# Editing a minibinder against a bacterial glyoxalase

The surface this binder covers is formed by two helical stretches of the target and their neighboring loops. It is rich in glycine and alanine, which leave the backbone accessible, and has charged side chains around its edges. The target is a glyoxalase from a Candidatus Rokubacteria bacterium, possibly just one domain of it.

Target sequence: MASTSPFHLAFTVRDIGETRAFFGGLLGCAEGFVSDTRVDFDFFGNHLVAHVRRDTAPVAGNIQTDEQRIPLPHFGVILDLAAWETLAERLRGQGTKFLLEPRVRGKGAHEQAVMFLTDPSGNTFEFKGLKDPTPAQLLARR

Starting binder, 71 residues: QKNRYSPAILASMARYFEPNLLAVLKEAGVSPEQSRRFLREFRRIFRRAARNNDMDDFFRRRARLIKRVRQ

Co-folded model of the target and the binder:
């Protein structure tokens, strides 16, 4: 299978140290460039760039899901199920506070594993787990 | 190599990790005395990992500490 182009996201954070603790530490993302106002991460094969703005605040938008209201926009990755389970197990063992605790949603062909985290600056991240996350399967699900 | 984190960065990282531990202690119903002991242990683990530039060791030891809190 030909590889896809990595996704790139630039977003705001309130503090570099907390951000490095969350992404670089807790989530285990490799760091790239680091300065007083910026940090780059290898976020599951994608490029995230956090820029410091001291007035960063949580987003006001949201959407209702089956379980709760989730902020919009939110960002994330879709992992194969084994990688998702390994991450969820690690996060639970670290006493992580989840916005939505790891769980399975849907039924049959629509089953997916999901969890949501909030970074220290109020950005919301979704981790979805699917057995075989091909583009066709992603577009076919509900 | 040398310390990967400045003292200011380490302080910011602690601001992320300590409230999470405090929340776990509260959820588990741990007494104030035992909470202070767990918090002292957490701080020792964090400082050790920082000195050794070995945050994998911090997360390994933190997971064990949290497992003990939840018992």
């Amino acid at each position: 299978m030909a590889s896809t182009s990595p996704f790139h996201l630039a977003f705001t954070v309130r503090d570099i140290g907390e951000t490095r603790a969350f992404f670089g530490g807790l989530l285990g993302c490799a760091e790239g460039f680091v300065s007083d106002t910026r940090v780059d991460f290898d976020f599951f094969g994608n490029h995230l760039v956090a820029h410091v703005r001291r007035d960063t605040a949580p987003v006001a938008g949201n959407i209702q899901t089956d379980e709760q209201r989730i902020p919009l926009p939110h960002f994330g990755v879709i992992l194969d199920l084994a990688a998702w389970e390994t991450l969820a197990e690690r996060l639970r063992g670290q006493g992580t506070k989840f916005l939505l605790e790891p769980r399975v949603r849907g039924k049959g062909a629509h089953e997916q594993a999901v969890m949501f985290l909030t970074d220290p600056s109020g950005n919301t991240f979704e981790f979805k787990g699917l057995k075989d996350p091909t583009p066709a399967q992603l577009l076919a699900r509900r | 190599q040398k310390n990967r984190y400045s003292p200011a960065i380490l302080a910011s990282m602690a601001r992320y990790f300590e409230p999470n531990l405090l929340a776990v202690l509260k959820e588990a119903g741990v007494s104030p005395e035992q909470s202070r002991r767990f918090l002292r242990e957490f701080r020792r683990i964090f400082r050790r990992a920082a000195r050794n530039n070995d945050m994998d060791d911090f997360f390994r030891r933190r997971a064990r500490l949290i497992k003990r809190v939840r018992q």

The binder's N-terminal loop and helix 1 lie along the target helix carrying Gly17, Arg20 and Ala21. Its helix 3 reaches the target's Arg92 and Gln94. All structures and changes in binding here come from computation, not experiment.

Each variant is compared with the parent, meaning the best design so far. Edits always refer to binder residues.

## 1. I9D

What happens when I9D puts an acid in helix 1? Predicted affinity rises, and the variant becomes the parent. The binder's Ile9 only rests against target Gly17. Asp9 keeps that contact, hydrogen-bonds to the glycine's backbone and forms a salt bridge with target Arg20. A carboxylate probably suits this spot because it engages polar groups that a hydrocarbon cannot.

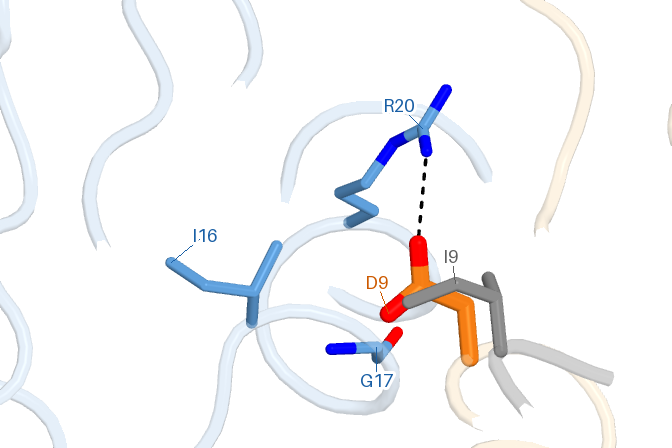
I9D with target Ile16, Gly17 and Arg20, showing the old side chain in gray, the new in orange and target residues in blue. In every panel, a dashed line is a polar contact in that particular model; the text follows the consensus of the predictions, so the two can differ.

## 2. F17N and F59L

How does the binder fare with F17N in helix 1 and F59L in helix 3? It ranks far lower, so the parent stays. Binder Asn17 only grazes target Ala21, where the phenyl ring sat snugly. Leu59 keeps target Gly25 and Gln94 but loses Leu26. Both edits remove an aromatic ring, and either could account for the drop.

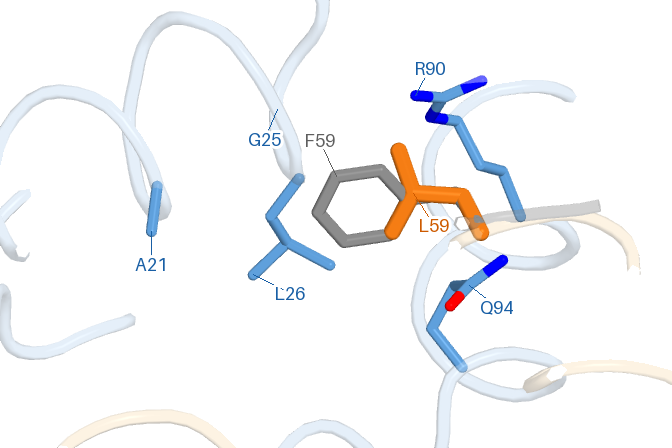
F59L with target Ala21, Gly25, Leu26, Arg90 and Gln94.

## 3. N3W and M13S

What comes of pairing N3W in the loop with M13S in helix 1? The variant underperforms badly in silico and is dropped. Binder Trp3 lies against target Glu31, Gly32 and Val34, but lacks the asparagine's hydrogen bond to Glu31. Binder Ser13 bonds to the target's Gly17 backbone, giving up methionine's packing against Arg20 and Ala21. That lost nonpolar cover may matter, though the edits are not separated.

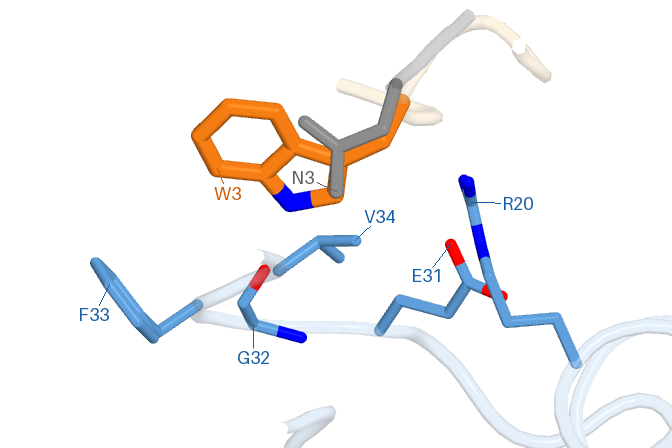
N3W with target Arg20, Glu31, Gly32, Phe33 and Val34.

## 4. Y5N and R62L

Do Y5N in the loop and R62L in helix 3 help or hurt? They are expected to hurt a great deal, and neither is kept. Binder Asn5 hardly reaches target Arg20, which the tyrosine lay against. Leucine's side chain cannot replace the hydrogen bonds from binder Arg62 to the side chain and backbone of target Gln94. Both regions plausibly lose some grip.

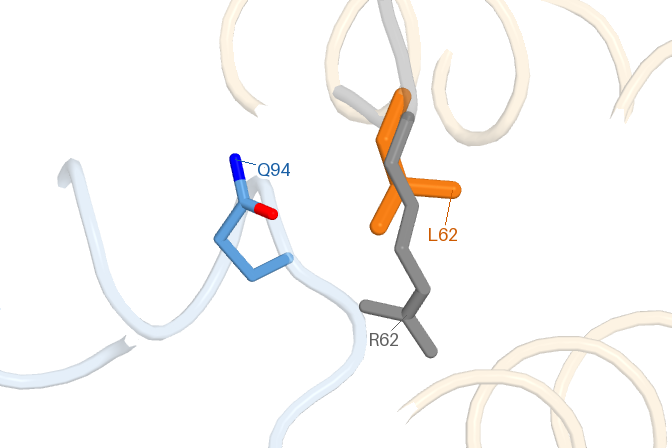
R62L with target Gln94.

## 5. F17Y and R62N

Where do F17Y in helix 1 and R62N in helix 3 leave the design? It ranks higher and becomes the new parent. Binder Tyr17 retains the ring's contact with target Ala21 and adds a hydrogen bond to its backbone. Binder Asn62 still bonds to target Gln94, though no longer to its backbone. The new hydroxyl is an appealing explanation, but the gain belongs to the pair.

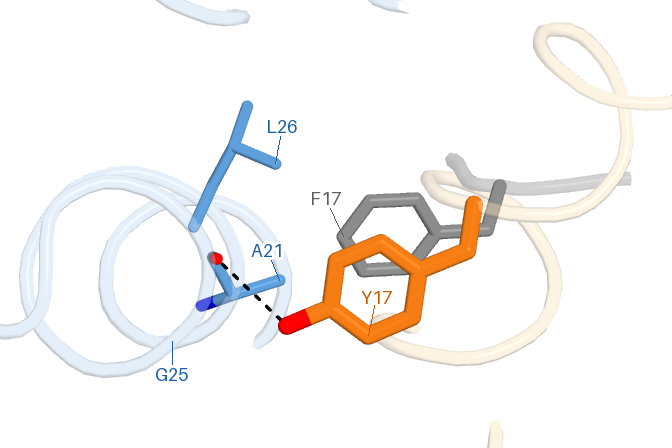
F17Y with target Ala21, Gly25 and Leu26.

## 6. Y16I and N20T

What follows from Y16I and N20T, both in helix 1? Predicted affinity falls, leaving the parent in place. Binder Ile16 keeps target Ala21 and Pro120 but trades Phe22 for Glu18. Binder Thr20 meets target Gly95 much as asparagine does. A short branched chain may fill this nonpolar patch less well than a ring.

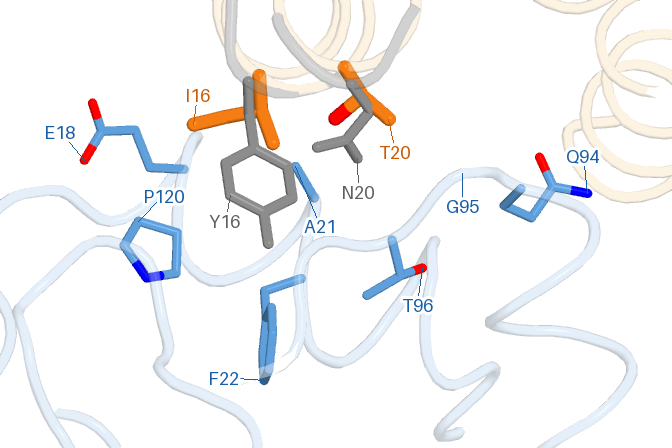
Y16I and N20T with target Glu18, Ala21, Phe22, Gln94, Gly95, Thr96 and Pro120.

## 7. R70Q

How does R70Q, at the end of helix 3, affect the ranking? The variant ranks worse and is set aside. Binder Arg70 hydrogen-bonds to the backbone of target Arg92, whereas Gln70 finds no lasting partner. Binder Ile66 also loses touch with target Gly93. As the edit is made alone, it suggests that arginine's long reach helps secure this end of the helix.

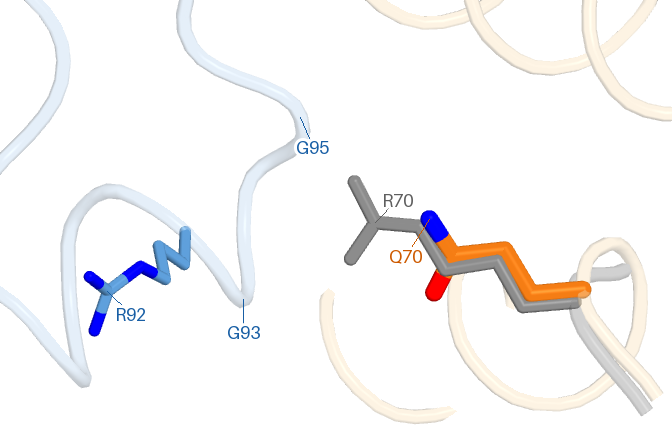
R70Q with target Arg92, Gly93 and Gly95.

## 8. Y5R and A63N

What is the effect of Y5R in the loop with A63N in helix 3? The pair ranks much worse and is discarded. Binder Arg5 still lies against target Arg20 and gains a salt bridge to Glu31, but it brings positive charges close together. Binder Asn63 settles against target Gly93, which alanine only brushes. Repulsion may outweigh the salt bridge, although A63N could also contribute.

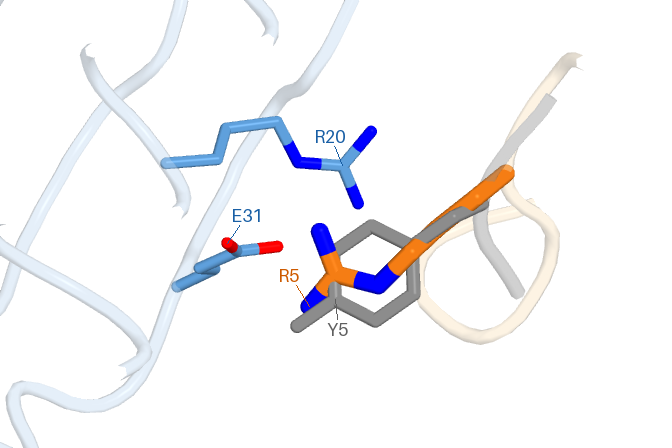
Y5R with target Arg20 and Glu31.

## 9. A63E

What does A63E do by itself in helix 3? Predicted affinity is essentially unchanged, so the parent remains. Binder Glu63 reaches target Gly93 more fully than alanine does, and binder Tyr16 and Tyr17 pick up target Leu26. The acid finds no charged partner, however, and added contact alone apparently guarantees nothing.

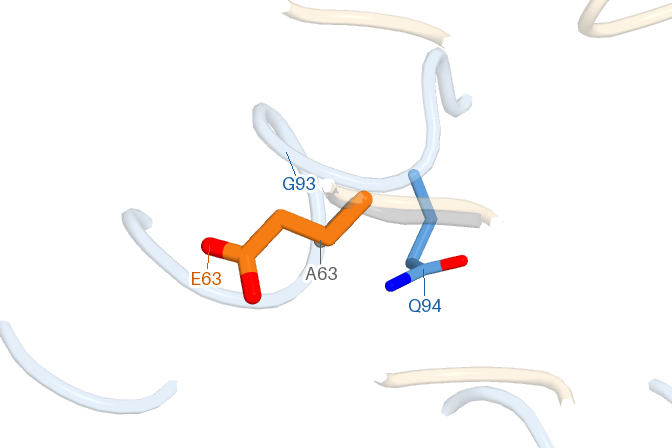
A63E with target Gly93 and Gln94.

## 10. Y17F and A63L

How do Y17F in helix 1 and A63L in helix 3 compare with the parent? They underperform it in silico and are not retained. Binder Phe17 still covers target Ala21 but cannot bond to its backbone, while Leu63 gains contact with target Gly93. The result fits a useful role for the tyrosine hydroxyl without isolating it.

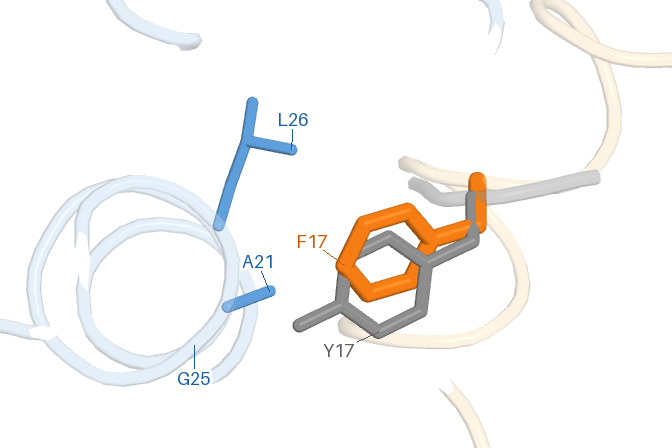
Y17F with target Ala21, Gly25 and Leu26.

## 11. F59Y and A63S

What happens with F59Y and A63S together in helix 3? Predicted affinity falls sharply, and the parent stands. Binder Tyr59 keeps target Gly25 and Gln94 but loses Leu26, and its hydroxyl gains no hydrogen bond. Ser63, like alanine, only skims target Gly93 and Gln94. These modest shifts do not explain so large a drop.

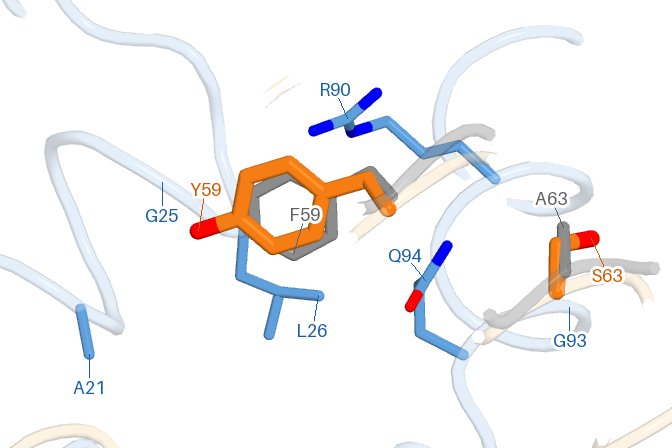
F59Y and A63S with target Ala21, Gly25, Leu26, Arg90, Gly93 and Gln94.

## 12. M13L and R70E

Where does M13L in helix 1 rank when joined by R70E in helix 3? The combination ranks far lower and goes no further. Binder Leu13 covers target Ala21 as methionine does, but Glu70 loses the bond to the target's Arg92 backbone. A carboxylate cannot donate a hydrogen bond to a carbonyl, so R70E is the likelier cause, in keeping with R70Q.

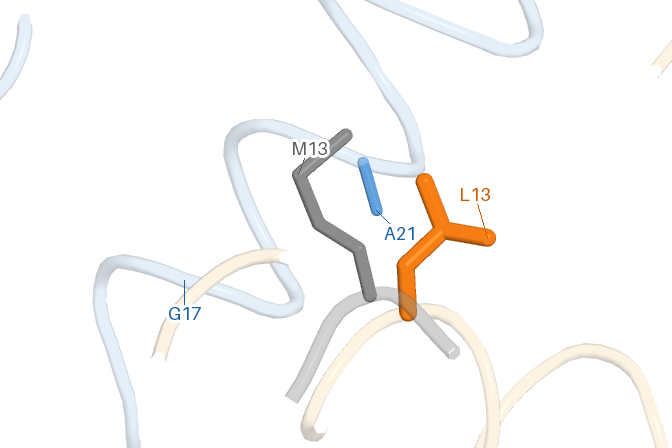
M13L with target Gly17 and Ala21.

## 13. R4I and F59R

What do R4I in the loop and F59R in helix 3 bring? The variant ranks about level with the parent, which is kept. Binder position 4 makes only glancing contact with either side chain. Binder Arg59 gives up packing against target Gly25 and Leu26 for hydrogen bonds to the Gly24 and Gly25 backbone, while retaining Gln94. Those bonds may offset both the lost ring and the nearby positive charge of target Arg90.

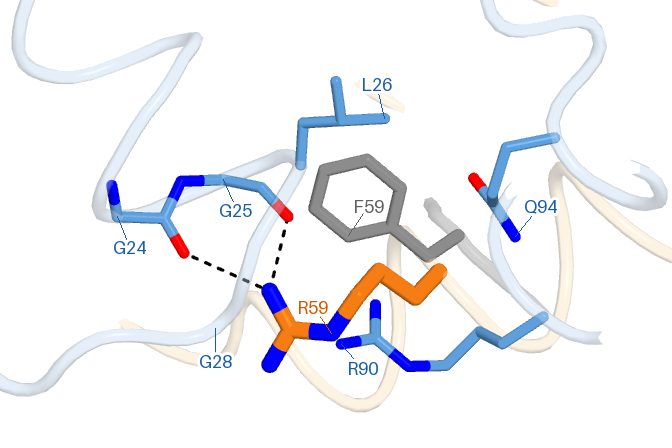
F59R with target Gly24, Gly25, Leu26, Gly28, Arg90 and Gln94.

## 14. S12D and Y17G

How does helix 1 respond to S12D and Y17G? The variant ranks far worse and is dropped. Its placement on the target is too uncertain to read contacts from. In the parent, binder Ser12 hydrogen-bonds to target Asp15, so an aspartate there might be repelled. Glycine also removes binder Tyr17's hold on target Ala21 and tends to destabilize helices.

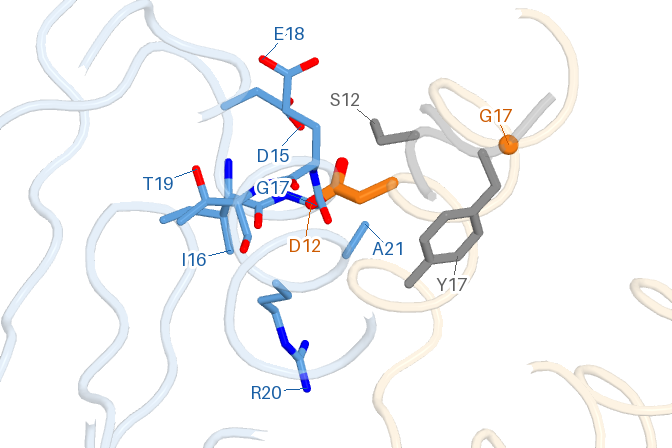
Y17G and S12D, with the variant laid onto the parent's pose, beside target residues Asp15 through Ala21.

## 15. N62T and R70L

What results from N62T and R70L in helix 3? They are expected to hurt substantially, so the parent continues. Binder Thr62 scarcely meets target Gln94, losing asparagine's hydrogen bond, and Leu70 loses the bond to target Arg92. Helix 3 probably suffers from giving up these polar anchors together.

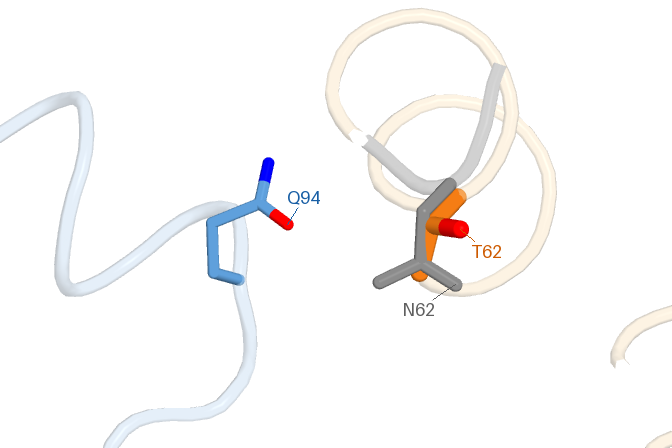
N62T with target Gln94.

## 16. N3L and A63N

How does N3L in the loop fare alongside A63N in helix 3? Predicted affinity falls steeply, and both edits are left behind. Binder Leu3 loses asparagine's faint contact with target Glu31. Binder Asn63 bonds to the target's Gly93 backbone, while binder Ile66 loses that glycine. The contacts offer no clear explanation, though both variants carrying A63N rank far below the parent.

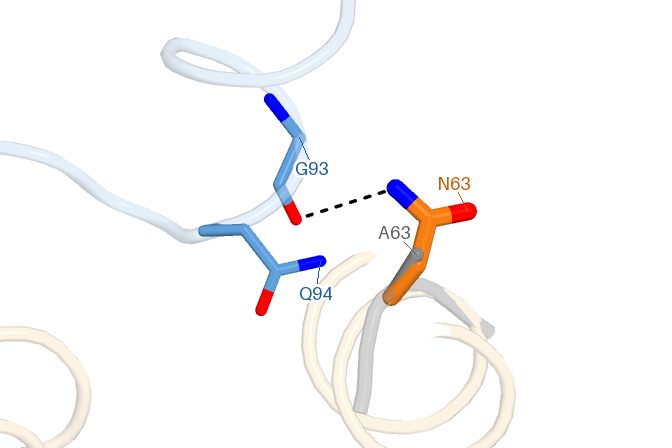
A63N with target Gly93 and Gln94.

## 17. N3K and P19D

What changes with N3K in the loop and P19D in helix 1? This variant outperforms the parent in silico and replaces it. Where asparagine only brushes target Glu31, binder Lys3 lies against it and hydrogen-bonds to the backbone of target Gly24 and Cys29. Binder Gln1 gains a bond to the Glu31 backbone. Binder Asp19 just grazes target Lys97, which proline does not steadily reach. Lysine may pin the loop, and removing proline may steady the helix, but their shares are unknown.

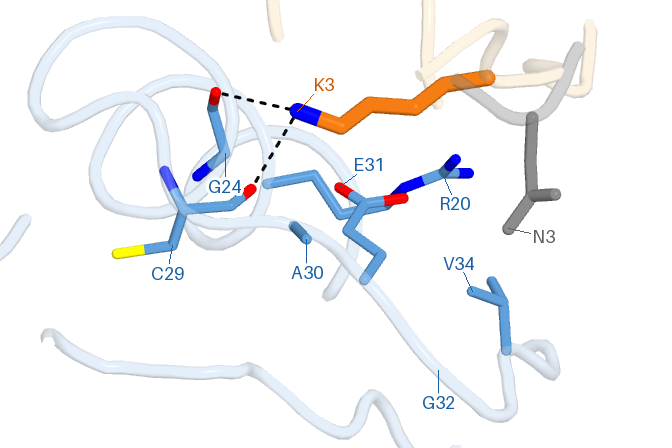
N3K with target Arg20, Gly24, Cys29, Ala30, Glu31, Gly32 and Val34.

## 18. M13I and Y17L

What do M13I and Y17L do in helix 1? The variant ranks lower, so the parent is retained. Binder Ile13 preserves methionine's contacts with target Gly17 and Ala21. Binder Leu17 covers target Ala21 and Leu26 but lacks tyrosine's backbone hydrogen bond, and binder Gln1 slips from target Ala30 and Glu31. The missing hydroxyl again fits the decline, though M13I may share in it.

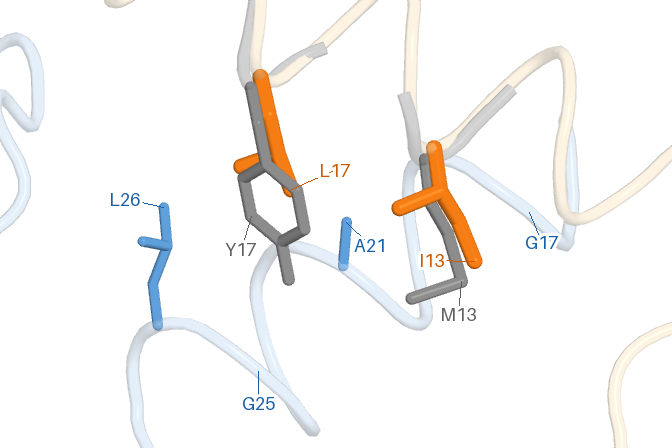
Y17L and M13I with target Gly17, Ala21, Gly25 and Leu26.

## The final design and what the target wants

The best design is variant 17, carrying N3K, I9D, F17Y, P19D and R62N. It ranks far above the start, with a confidently predicted interface.

Final sequence: QKKRYSPADLASMARYYEDNLLAVLKEAGVSPEQSRRFLREFRRIFRRAARNNDMDDFFRRNARLIKRVRQ

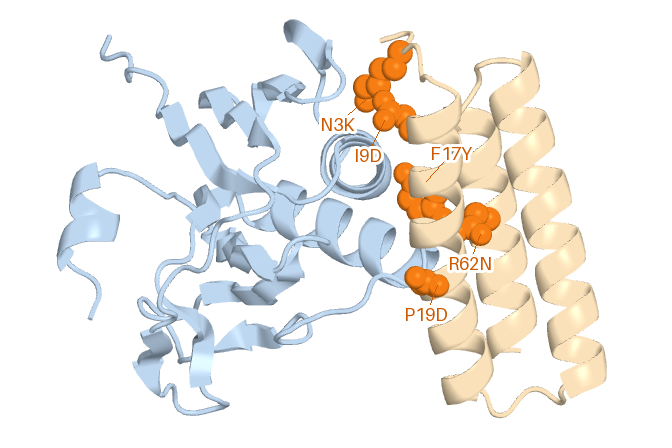
The final complex, with the target in pale blue, the binder in pale orange and side chains that differ from the start as orange spheres.

The predictions favor side chains that cover this surface while hydrogen-bonding to its exposed backbone. In helix 1, that means an aspartate at binder position 9, facing target Gly17 and Arg20, and a tyrosine at 17, over target Ala21. They also favor keeping binder Ser12 beside target Asp15, with Met13 and Tyr16 covering the nonpolar patch. In the binder's loop, they favor Tyr5 against target Arg20 and a long donor, Lys3, reaching the target backbone at Gly24 and Cys29.

In helix 3, the modelled interface rests on binder Phe59 and Ile66 against target Gln94, a hydrogen-bonding side chain such as Asn62 beside it, and Arg70 reaching the target's Arg92 backbone. Arginine appears tolerable at binder position 59, and no edit at 63 shows a benefit.

The predictions argue against replacing Arg70, removing the hydroxyl at binder position 17, shrinking the helix 1 side chains that cover the target, or placing like charges at binder positions 5 and 12. The evidence is firmest for Asp9 and Arg70, whose effects are each isolated by a single edit, while most of the other preferences are inferred from pairs.